Candidate designs of a nanobody (a VHH, the single variable domain of a heavy-chain-only antibody) were examined against YhcF, a bacterial transcriptional regulator of the GntR family, a group of proteins that typically bind DNA through a winged helix-turn-helix domain.

Target, YhcF from Bacteroidota: MMHFENSSQAIYLQIVEYVCEQIIRGEWTEGEKIPSVRELGVALEVNPNTVMRSYEVLKNEQIIFDKRGIGNFVDLEGSERALRYLQKEFTSKALPQVFKTLYLLKMDLEDLKKPFDAFKKKYPTE
Starting nanobody: QVQLVESGGGLVQVGGSLRLSCVVSGSISSNSRMGWYRQAPGKRREMVADIGYRGKTKYAGSVKGRFTISRDNAKKTSYLQMNNVKPEDTGVYYCRLLQRYGYWGQGTQVTVSS

Here is the predicted structure of the unmutated complex.
């Protein structure tokens, strides 16, 4: 299960990323109903109010939409928007720290090619 | 630049079969997903089938058991085998590729005649 304590990012933003990951991996596809605020709160062991805040971010980004009285659904453009959201977060937040580390350790970007190719072979994908 | 070209659409009788193909021109990523979507007049575009790079599939309930998605990564092609077609399968079918960006084909018409 997802562990939030090892990140400097707020819990509700980590939940946003979790949902985006399910969408880009194809676990939740466009038009599909996603877990309710309560259901996701139970699954991730977090306060439902935190999940609600996460779902508001996702709705504002038009990654999901609400059908009143039925639930929340992946938007038709939700996979692409989820991907763009995660790409933007990675490039603006995580990547500068990766670059700093590479620079301080006197590593080149080419040093990452073989490890990344190996990772792609082992990553549990579909 | 990446482009998607669909083929195989046309007229098919109820209960018949049709096979759609989508060829990707340009680079394809080893973590890409491909899919087929459809849109009937006056309705929203809906997912029909989706397939990951390593072949894991997902289907809309309305087509499960009748349609089969597959992909040939060497040919950069996805296929949608449509069996036992019904009038409600009529619509424009769009190929989809999700990798660095999301891409759509221009669509191919499928018309199921009674």
């Amino acid at each position: 299960m997802m562990h939030f304590e090892n990140s400097s990012q707020a819990i509700y933003l980590q939940i946003v990323e979790y949902v985006c990951e399910q969408i880009i991996r194809g676990e939740w596809t466009e038009g599909e109903k996603i877990p309710s605020v309560r259901e996701l709160g139970v699954a991730l062991e977090v306060n439902p109010n935190t999940v609600m805040r996460s779902y508001e971010v996702l709705k504002n980004e038009q990654i999901i939409f609400d059908k009143r009285g039925i639930g929340n659904f992946v938007d038709l453009e939700g996979s692409e928007r989820a991907l763009r959201y995660l790409q933007k977060e990675f490039t603006s937040k995580a990547l500068p720290q990766v670059f700093k580390t590479l620079y301080l350790l006197k590593m080149d970007l080419e040093d990452l090619k073989k490890p990344f190719d190996a990772f792609k072979k082992k990553y549990p994908t579909e | 630049q990446v482009q998607l070209v669909e083929s195989g659409g046309g007229l098919v009788q109820v209960g018949g079969s049709l096979r759609l193909s989508c060829v990707v021109s340009g680079s394809i990523s080893s973590n890409s997903r491909m899919g087929w979507y459809r849109q009937a007049p006056g309705k929203r575009r809906e997912m029909v089938a989706d397939i990951g790079y390593r072949g894991k599939t997902k289907y809309a309930g309305s087509v499960k058991g009748r349609f089969t998605i597959s992909r040939d990564n060497a040919k950069k092609t996805s296929y949608l085998q449509m069996n036992n077609v019904k009038p409600e399968d009529t619509g424009v079918y769009y190929c989809r590729l999700l990798q660095r960006y999301g891409y759509w084909g221009q669509g191919t018409q499928v018309t199921v005649s009674s």

Residues of both proteins were numbered sequentially along the chains shown, not by an antibody scheme. No binding was ever measured: every structure and every effect described here was computed by a structure prediction model.

The modelled site on YhcF combined helical residues (I24, R25, S79, E80, L83, Q87, F116, F119, K120) with loop residues (G26 to E30, E32, L76, T125, E126). It was rich in acidic side chains, with hydrophobic patches between them. The starting nanobody met it with all three CDR loops and part of its framework. This design was the first baseline. Each candidate was compared with the current baseline and replaced it only if predicted to bind better.

**L98H**

L98H was worth a look, because it was predicted to impair binding to the target, and by a large margin. In the baseline, binder residue L98, in CDR3, packed against S79 and L83 of the target. The candidate gave no reliable interface to compare. Histidine is more polar than leucine, which probably made it a poorer partner for the hydrophobic L83.

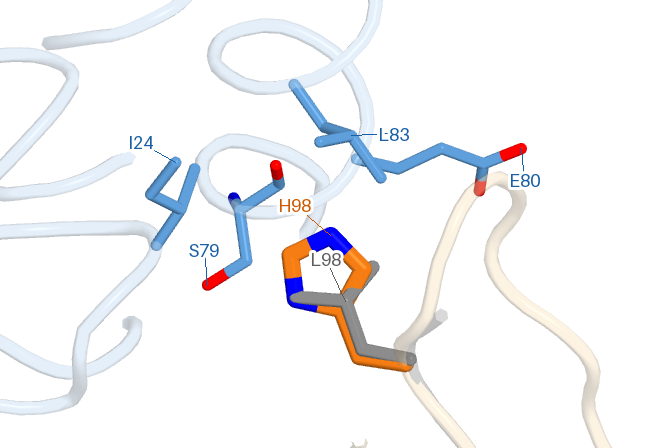
The L98H swap, with the old side chain in gray, the new one in orange and target residues I24, S79, E80 and L83 in blue. Here and below, any dashes link polar atoms that lie close in one sampled model; only those that persist from model to model count as bonds in the text.

**R33H + R96G**

Predicted affinity following R33H+R96G turned out far lower. In the baseline, R33 (CDR1) reached the backbone of target R25 with its side chain, packed on R25 and G26, and formed a salt bridge with E126. R96 (CDR3) formed another with E30. Glycine has no side chain to replace that second bridge, and histidine carries a weaker positive charge, so lost charge pairing is a likely reason. The two effects could not be separated.

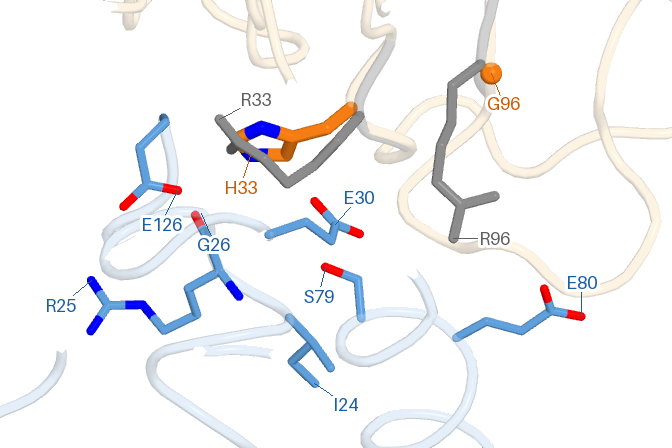
The R33H and R96G swaps, near target residues R25, G26, E30 and E126.

**Q99W + R100I**

Applied to the baseline, Q99W+R100I was predicted to disfavor binding strongly. Both residues sit in CDR3. Q99 had only light contact with L83 and Q87 of the target, while R100 used its backbone, not its side chain, to hydrogen-bond Q87. The pair introduced two hydrophobic side chains, one very bulky, and tryptophan may have been too large for its place. Neither swap could be blamed individually.

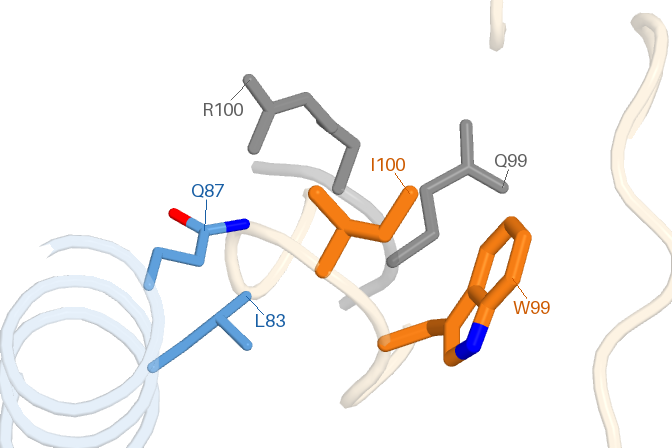
The R100I and Q99W swaps, beside target residues L83 and Q87.

**R54D + R96W**

R54D+R96W was worth a look, because it was predicted to impair binding to the target severely. In the baseline, R54 (CDR2) hydrogen-bonded the backbone of target K120 through its side chain and also contacted E126, partly backbone to backbone. R96 held its salt bridge to E30. The candidate removed two positive charges and placed a negative one near E126, so repulsion and lost pairing both offer plausible explanations, though their shares remained unknown.

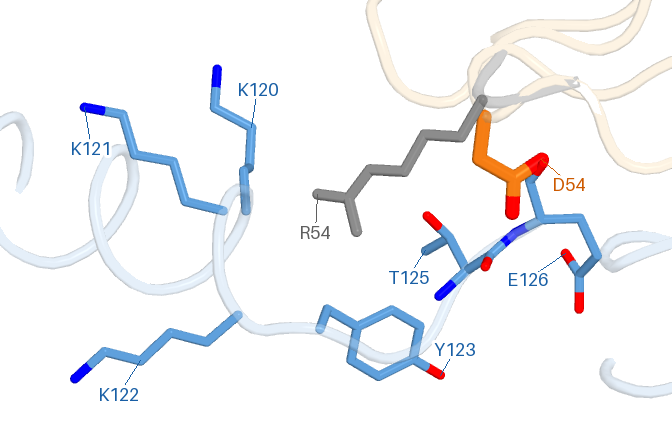
The R54D swap, near target residues K120, T125 and E126.

**L98R**

Predicted affinity following L98R turned out far lower than the baseline's. The same CDR3 leucine that packed on S79 and L83 became a long, charged arginine. Although target residue E80 lies nearby, any attraction to it evidently did not compensate in the prediction. The likely cost was placing a charge where a hydrophobic side chain had been, but no dependable model of the new contacts was available to confirm this.

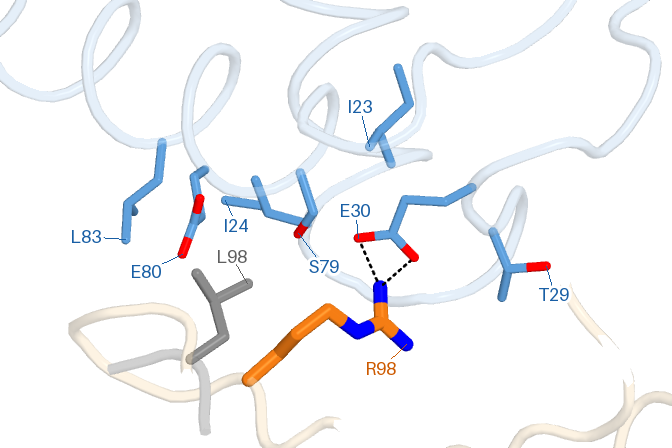
The L98R swap, among target residues I24, S79, E80 and L83.

**Y53H + L98N**

Applied to the baseline, Y53H+L98N was predicted to disfavor binding plainly, though not drastically. Y53, in CDR2, had only grazed E126 of the target, whereas L98 packed on S79 and L83. Asparagine is polar and offers little hydrophobic surface, which probably weakened the CDR3 contact. That reading favors L98N as the main cause, but the paired swap did not prove it.

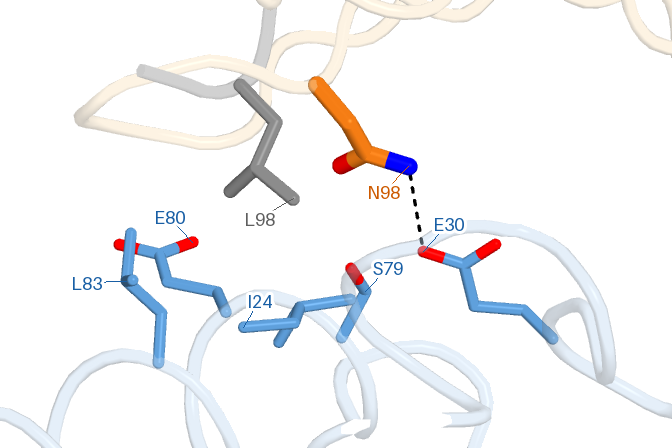
The L98N swap, near target residues I24, S79, E80 and L83.

**G55E**

G55E was worth a look, because it was predicted not to move binding to the target. G55 lies in CDR2, where its backbone paired with the backbone of target E126. In the candidate, E55 still hydrogen-bonded E126 through its own backbone. The backbones of Y53 and R54 gained bonds to E126, while K56 lost its backbone pairing there. An acidic side chain near E126 might have been expected to hurt; the surviving backbone contacts may explain why it did not.

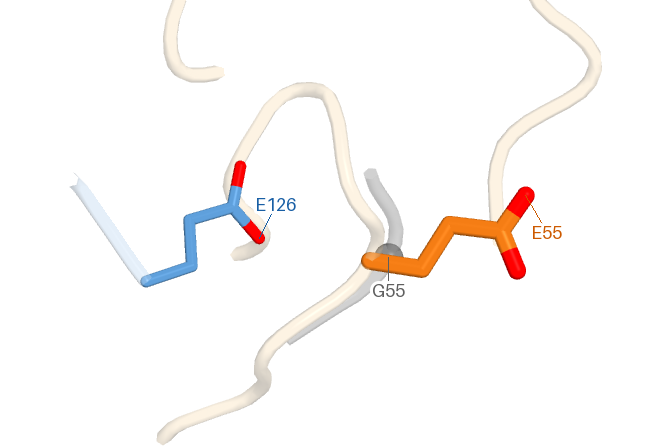
The G55E swap, beside target residue E126.

**K56R + L98G**

Predicted affinity following K56R+L98G turned out far lower. K56, in CDR2, formed a salt bridge with target E27 and both packed on and paired its backbone with E126. Arginine keeps the positive charge, so that swap was conservative. L98G, by contrast, removed the whole side chain that had packed on S79 and L83. Loss of that hydrophobic contact is the simpler inference, although K56R was not tested alone.

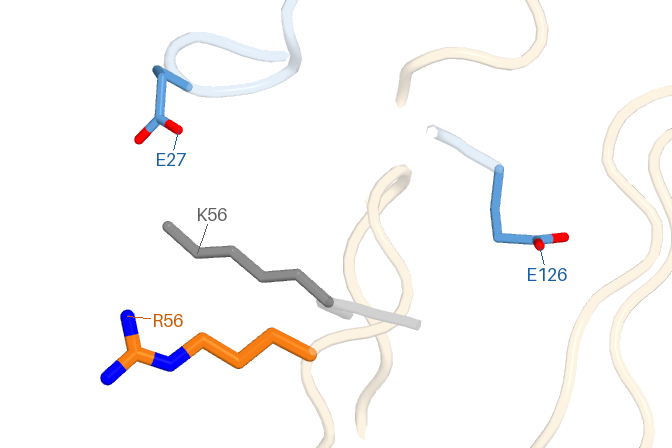
The K56R swap, near target residues E27 and E126.

**R54W**

Applied to the baseline, R54W was predicted to be binding-neutral. The comparison needs care, because the model placed the nanobody differently on the target. R54 had contacted K120 and E126; W54 instead hydrogen-bonded Y18 and packed against W28, P35, L40 and A43. A large aromatic side chain suits such a hydrophobic surroundings, but the result says little about whether tryptophan would be tolerated in the original arrangement.

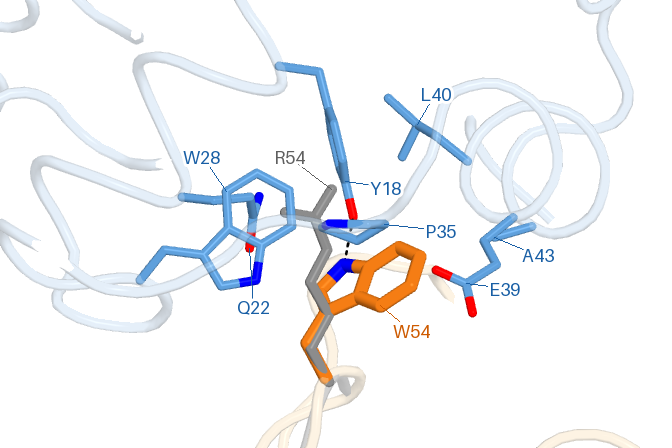
The R54W swap in the new arrangement, among target residues Y18, W28, P35, L40 and A43.

**R96N + R100Y**

R96N+R100Y was worth a look, because it was predicted to impair binding to the target by a large margin. Both swaps fell in CDR3. R96 had bridged to target E30, and R100 had bonded Q87 through its backbone. Asparagine is neutral and cannot form a salt bridge, which probably contributed to the loss. Tyrosine at position 100 may have added to it, and the candidate could not separate the two.

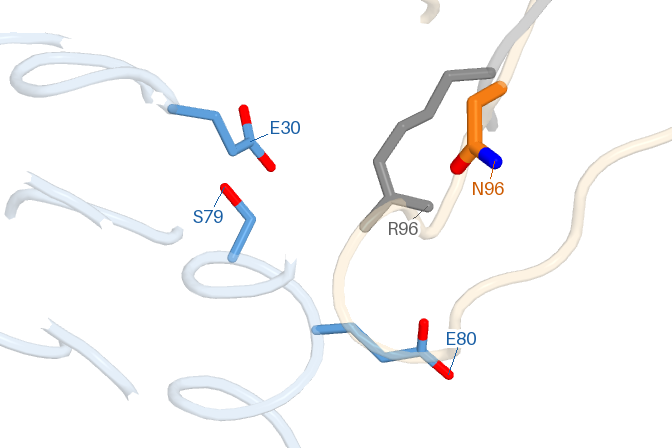
The R96N swap, near target residues E30, S79 and E80.

**R54H**

Predicted affinity following R54H turned out unchanged. In CDR2, R54 gave up its side-chain bond to the backbone of target K120, and H54 packed on T125 instead while its backbone bonded E126. Y53 and K56 also made backbone bonds to E126, although K56 lost its earlier backbone pairing and R33 its salt bridge there. Gains and losses seem to have roughly balanced.

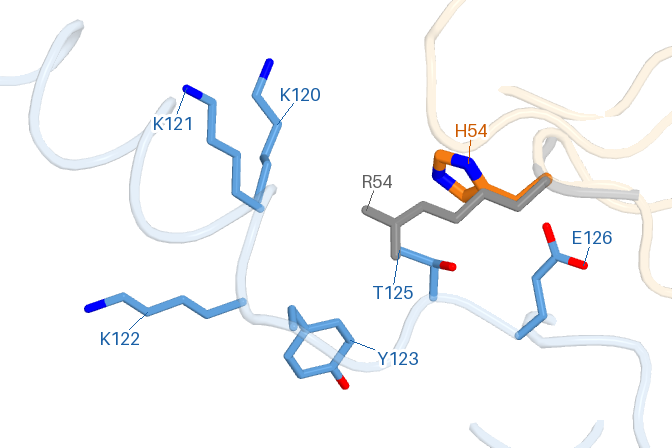
The R54H swap, near target residues K120, T125 and E126.

**R33F + R96K**

Applied to the baseline, R33F+R96K was predicted to disfavor binding strongly. R33 had bonded the backbone of target R25 and bridged to E126; phenylalanine can do neither with its side chain. R96K kept a positive charge opposite E30, so the loss at R33 is the more obvious suspect. Lysine is not a perfect stand-in for arginine, however, and the blame stayed unassigned.

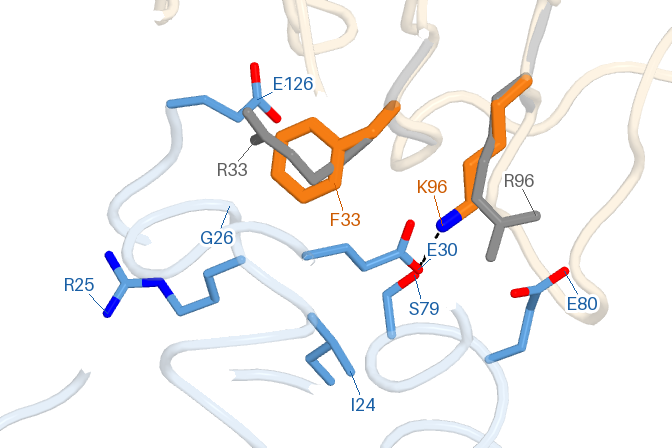
The R33F and R96K swaps, near target residues R25, G26, E30 and E126.

**S30T + G102N**

S30T+G102N was worth a look, because it was predicted to impair binding to the target severely. Neither original residue did much at the interface: S30 (CDR1) lay close to K120 of the target and G102 (CDR3) close to E80, both with minimal contact. The two swaps were modest in size, and the baseline contacts do not explain so large a loss.

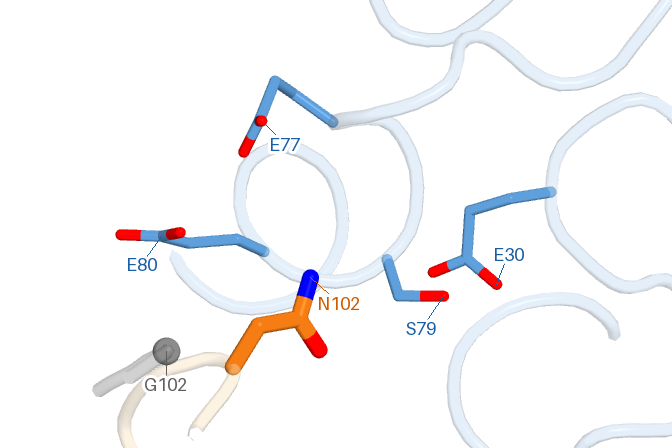
The G102N swap, near target residues E30, E77, S79 and E80.

**L98W + Q99V**

Predicted affinity following L98W+Q99V turned out far lower. Here L98, which packed on target residues S79 and L83, was exchanged for another hydrophobic side chain, but a much larger one. Its neighbor Q99 had made only slight contact with L83 and Q87. Tryptophan's bulk may have been the problem, which would mean that hydrophobic character alone was not enough, though Q99V may also have contributed.

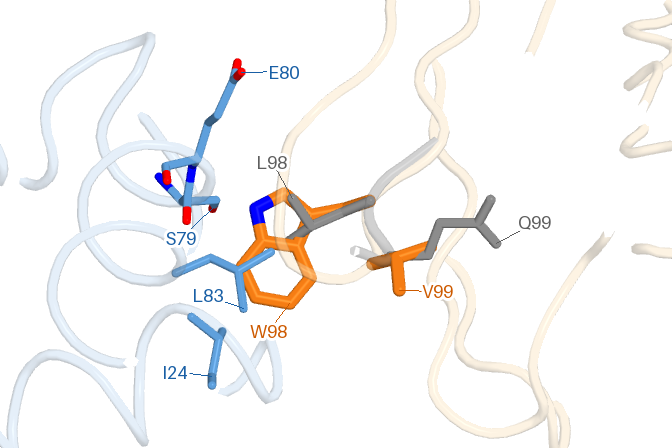
The L98W and Q99V swaps, near target residues I24, S79, E80 and L83.

**R100T**

Applied to the baseline, R100T was predicted to be binding-neutral. The CDR3 backbone at position 100 kept its hydrogen bond to target Q87, which probably explains why a shorter, uncharged side chain was tolerated. Elsewhere, binder residue R44 began to pack on L76, while Y37 lost its packing there and R33 its salt bridge with E126.

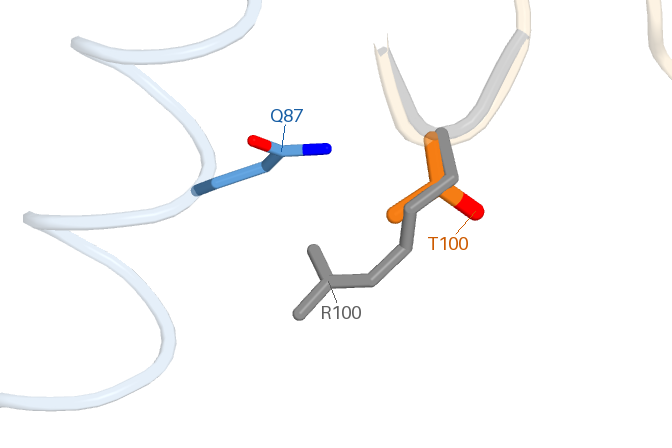
The R100T swap, beside target residue Q87.

**S30G + L98D**

S30G+L98D was worth a look, because it was predicted to impair binding to the target by a large margin. S30 had scarcely met K120, so little contact was at stake in CDR1. L98D replaced a hydrophobic side chain packed on S79 and L83 with a negative charge, close to the target's acidic E80. Repulsion and lost packing are likely reasons, with the caveat that S30G came along.

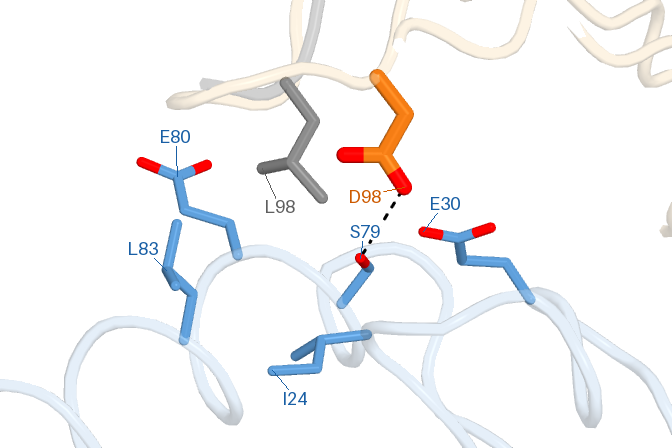
The L98D swap, near target residues I24, E30, S79, E80 and L83.

**G102V**

Predicted affinity following G102V turned out higher, and the candidate became the new baseline. G102, in CDR3, had barely met target E80; V102 packed on it, probably because valine supplied a side chain where glycine had none. Other contacts shifted too. R44 packed on L76, R54 bonded T125 and R96 bonded S79, while Y37 lost its packing on L76 and L98 its packing on S79 and L83. The gain was therefore not simply one contact added.

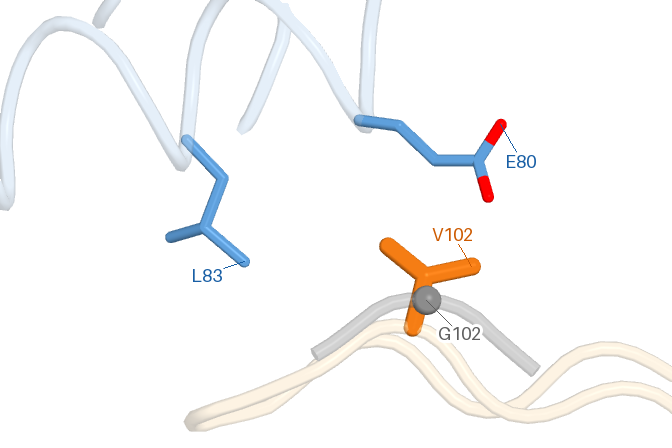
The G102V swap, beside target residues E80 and L83.

**R100S + Y101H**

Applied to the baseline, now carrying G102V, R100S+Y101H was predicted to favor binding, and both swaps were carried forward. S100 kept the backbone hydrogen bond to target Q87, and H101 touched L83 as lightly as Y101 had. The hydrogen bond between R96 and S79 disappeared. The contacts therefore do not explain the improvement, nor do they show which swap was responsible.

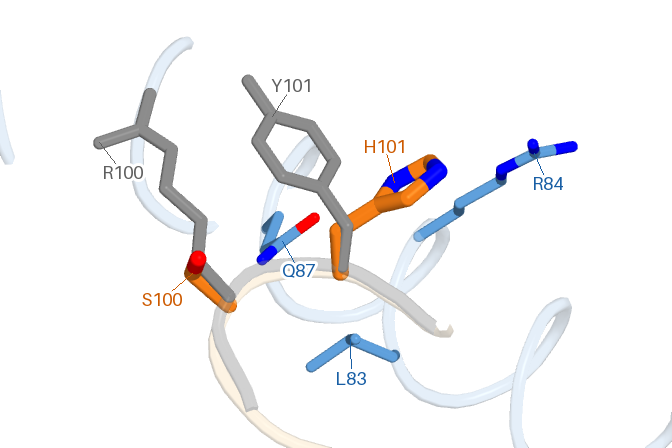
The R100S and Y101H swaps, near target residues L83, R84 and Q87.

**S30W + D50S**

S30W+D50S was worth a look, because it was predicted to improve binding to the target over the baseline with G102V, R100S and Y101H. Both swaps were retained. S30, in CDR1, had hardly met K120; W30 packed on F119, K120 and T125, where its large aromatic surface probably helped. D50, in CDR2, made no steady contact with the target, and neither did S50. W30 is thus the likelier contributor, but D50S was not isolated.

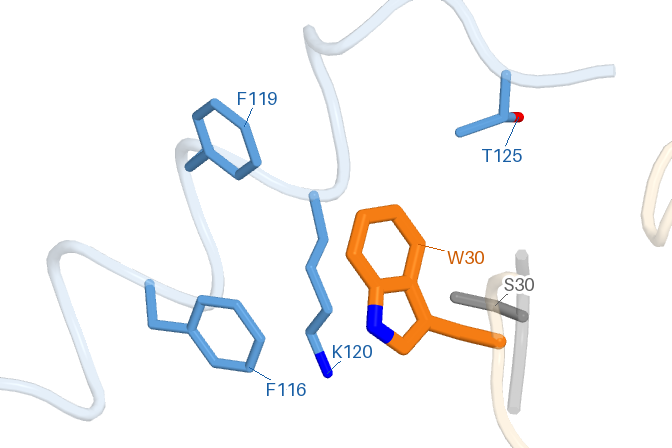
The S30W swap, near target residues F116, F119, K120 and T125.

**The final design and what the target favors**

The last candidate was the overall best. It combined S30W, D50S, R100S, Y101H and G102V, and was predicted to bind far better than the starting nanobody, with moderate confidence in its modelled interface.

Final nanobody: QVQLVESGGGLVQVGGSLRLSCVVSGSISWNSRMGWYRQAPGKRREMVASIGYRGKTKYAGSVKGRFTISRDNAKKTSYLQMNNVKPEDTGVYYCRLLQSHVYWGQGTQVTVSS

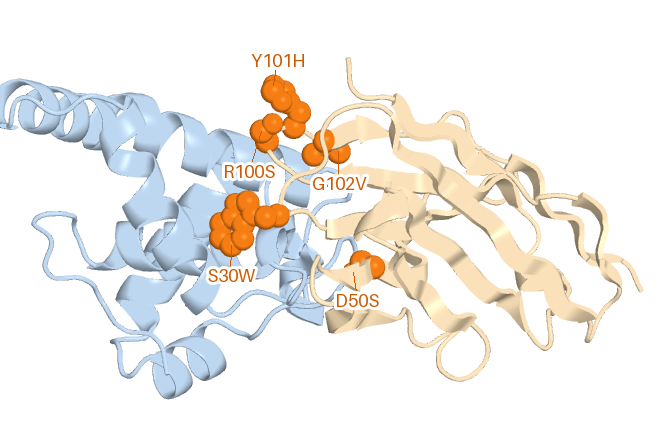
The complete final complex, with the target in pale blue, the nanobody in pale orange and the changed side chains as orange spheres.

Taken together, the predictions favor a binder that answers this site's acidic residues with positive charge and fills its hydrophobic patches with side chains of fitting size. In the final model, K56 paired with E27, K58 with E32 and R96 with E30, while R33 bonded the backbone of R25. Every candidate that altered R33 or R96 was predicted to do far worse, but always with a second swap, so keeping both arginines is prudent rather than proven. K58 was never varied.

Position 98 gave the clearest warning. Histidine and arginine each failed there alone in the predictions, and asparagine, glycine, tryptophan and aspartate did so in pairs. Leucine is the residue to keep, even though its modelled contact moved to I24 in the final design. At position 102, valine was favored over glycine, while asparagine appeared only in a losing pair. At position 30, a broad aromatic side chain beside F119 and K120 looked promising; threonine and glycine offered no such surface, though both were tested only alongside other swaps.

Other positions were more forgiving. Position 100 worked through its backbone: threonine was neutral and serine belonged to an improving pair, whereas isoleucine and tyrosine appeared only in losing ones. Position 54 accepted histidine without predicted cost, but tryptophan there shifted the whole arrangement, and aspartate came in a losing pair. G55E was also neutral. The predictions therefore advise against placing polar or charged residues at position 98, giving up the arginines at 33 and 96, or assuming that a larger side chain is always a better one.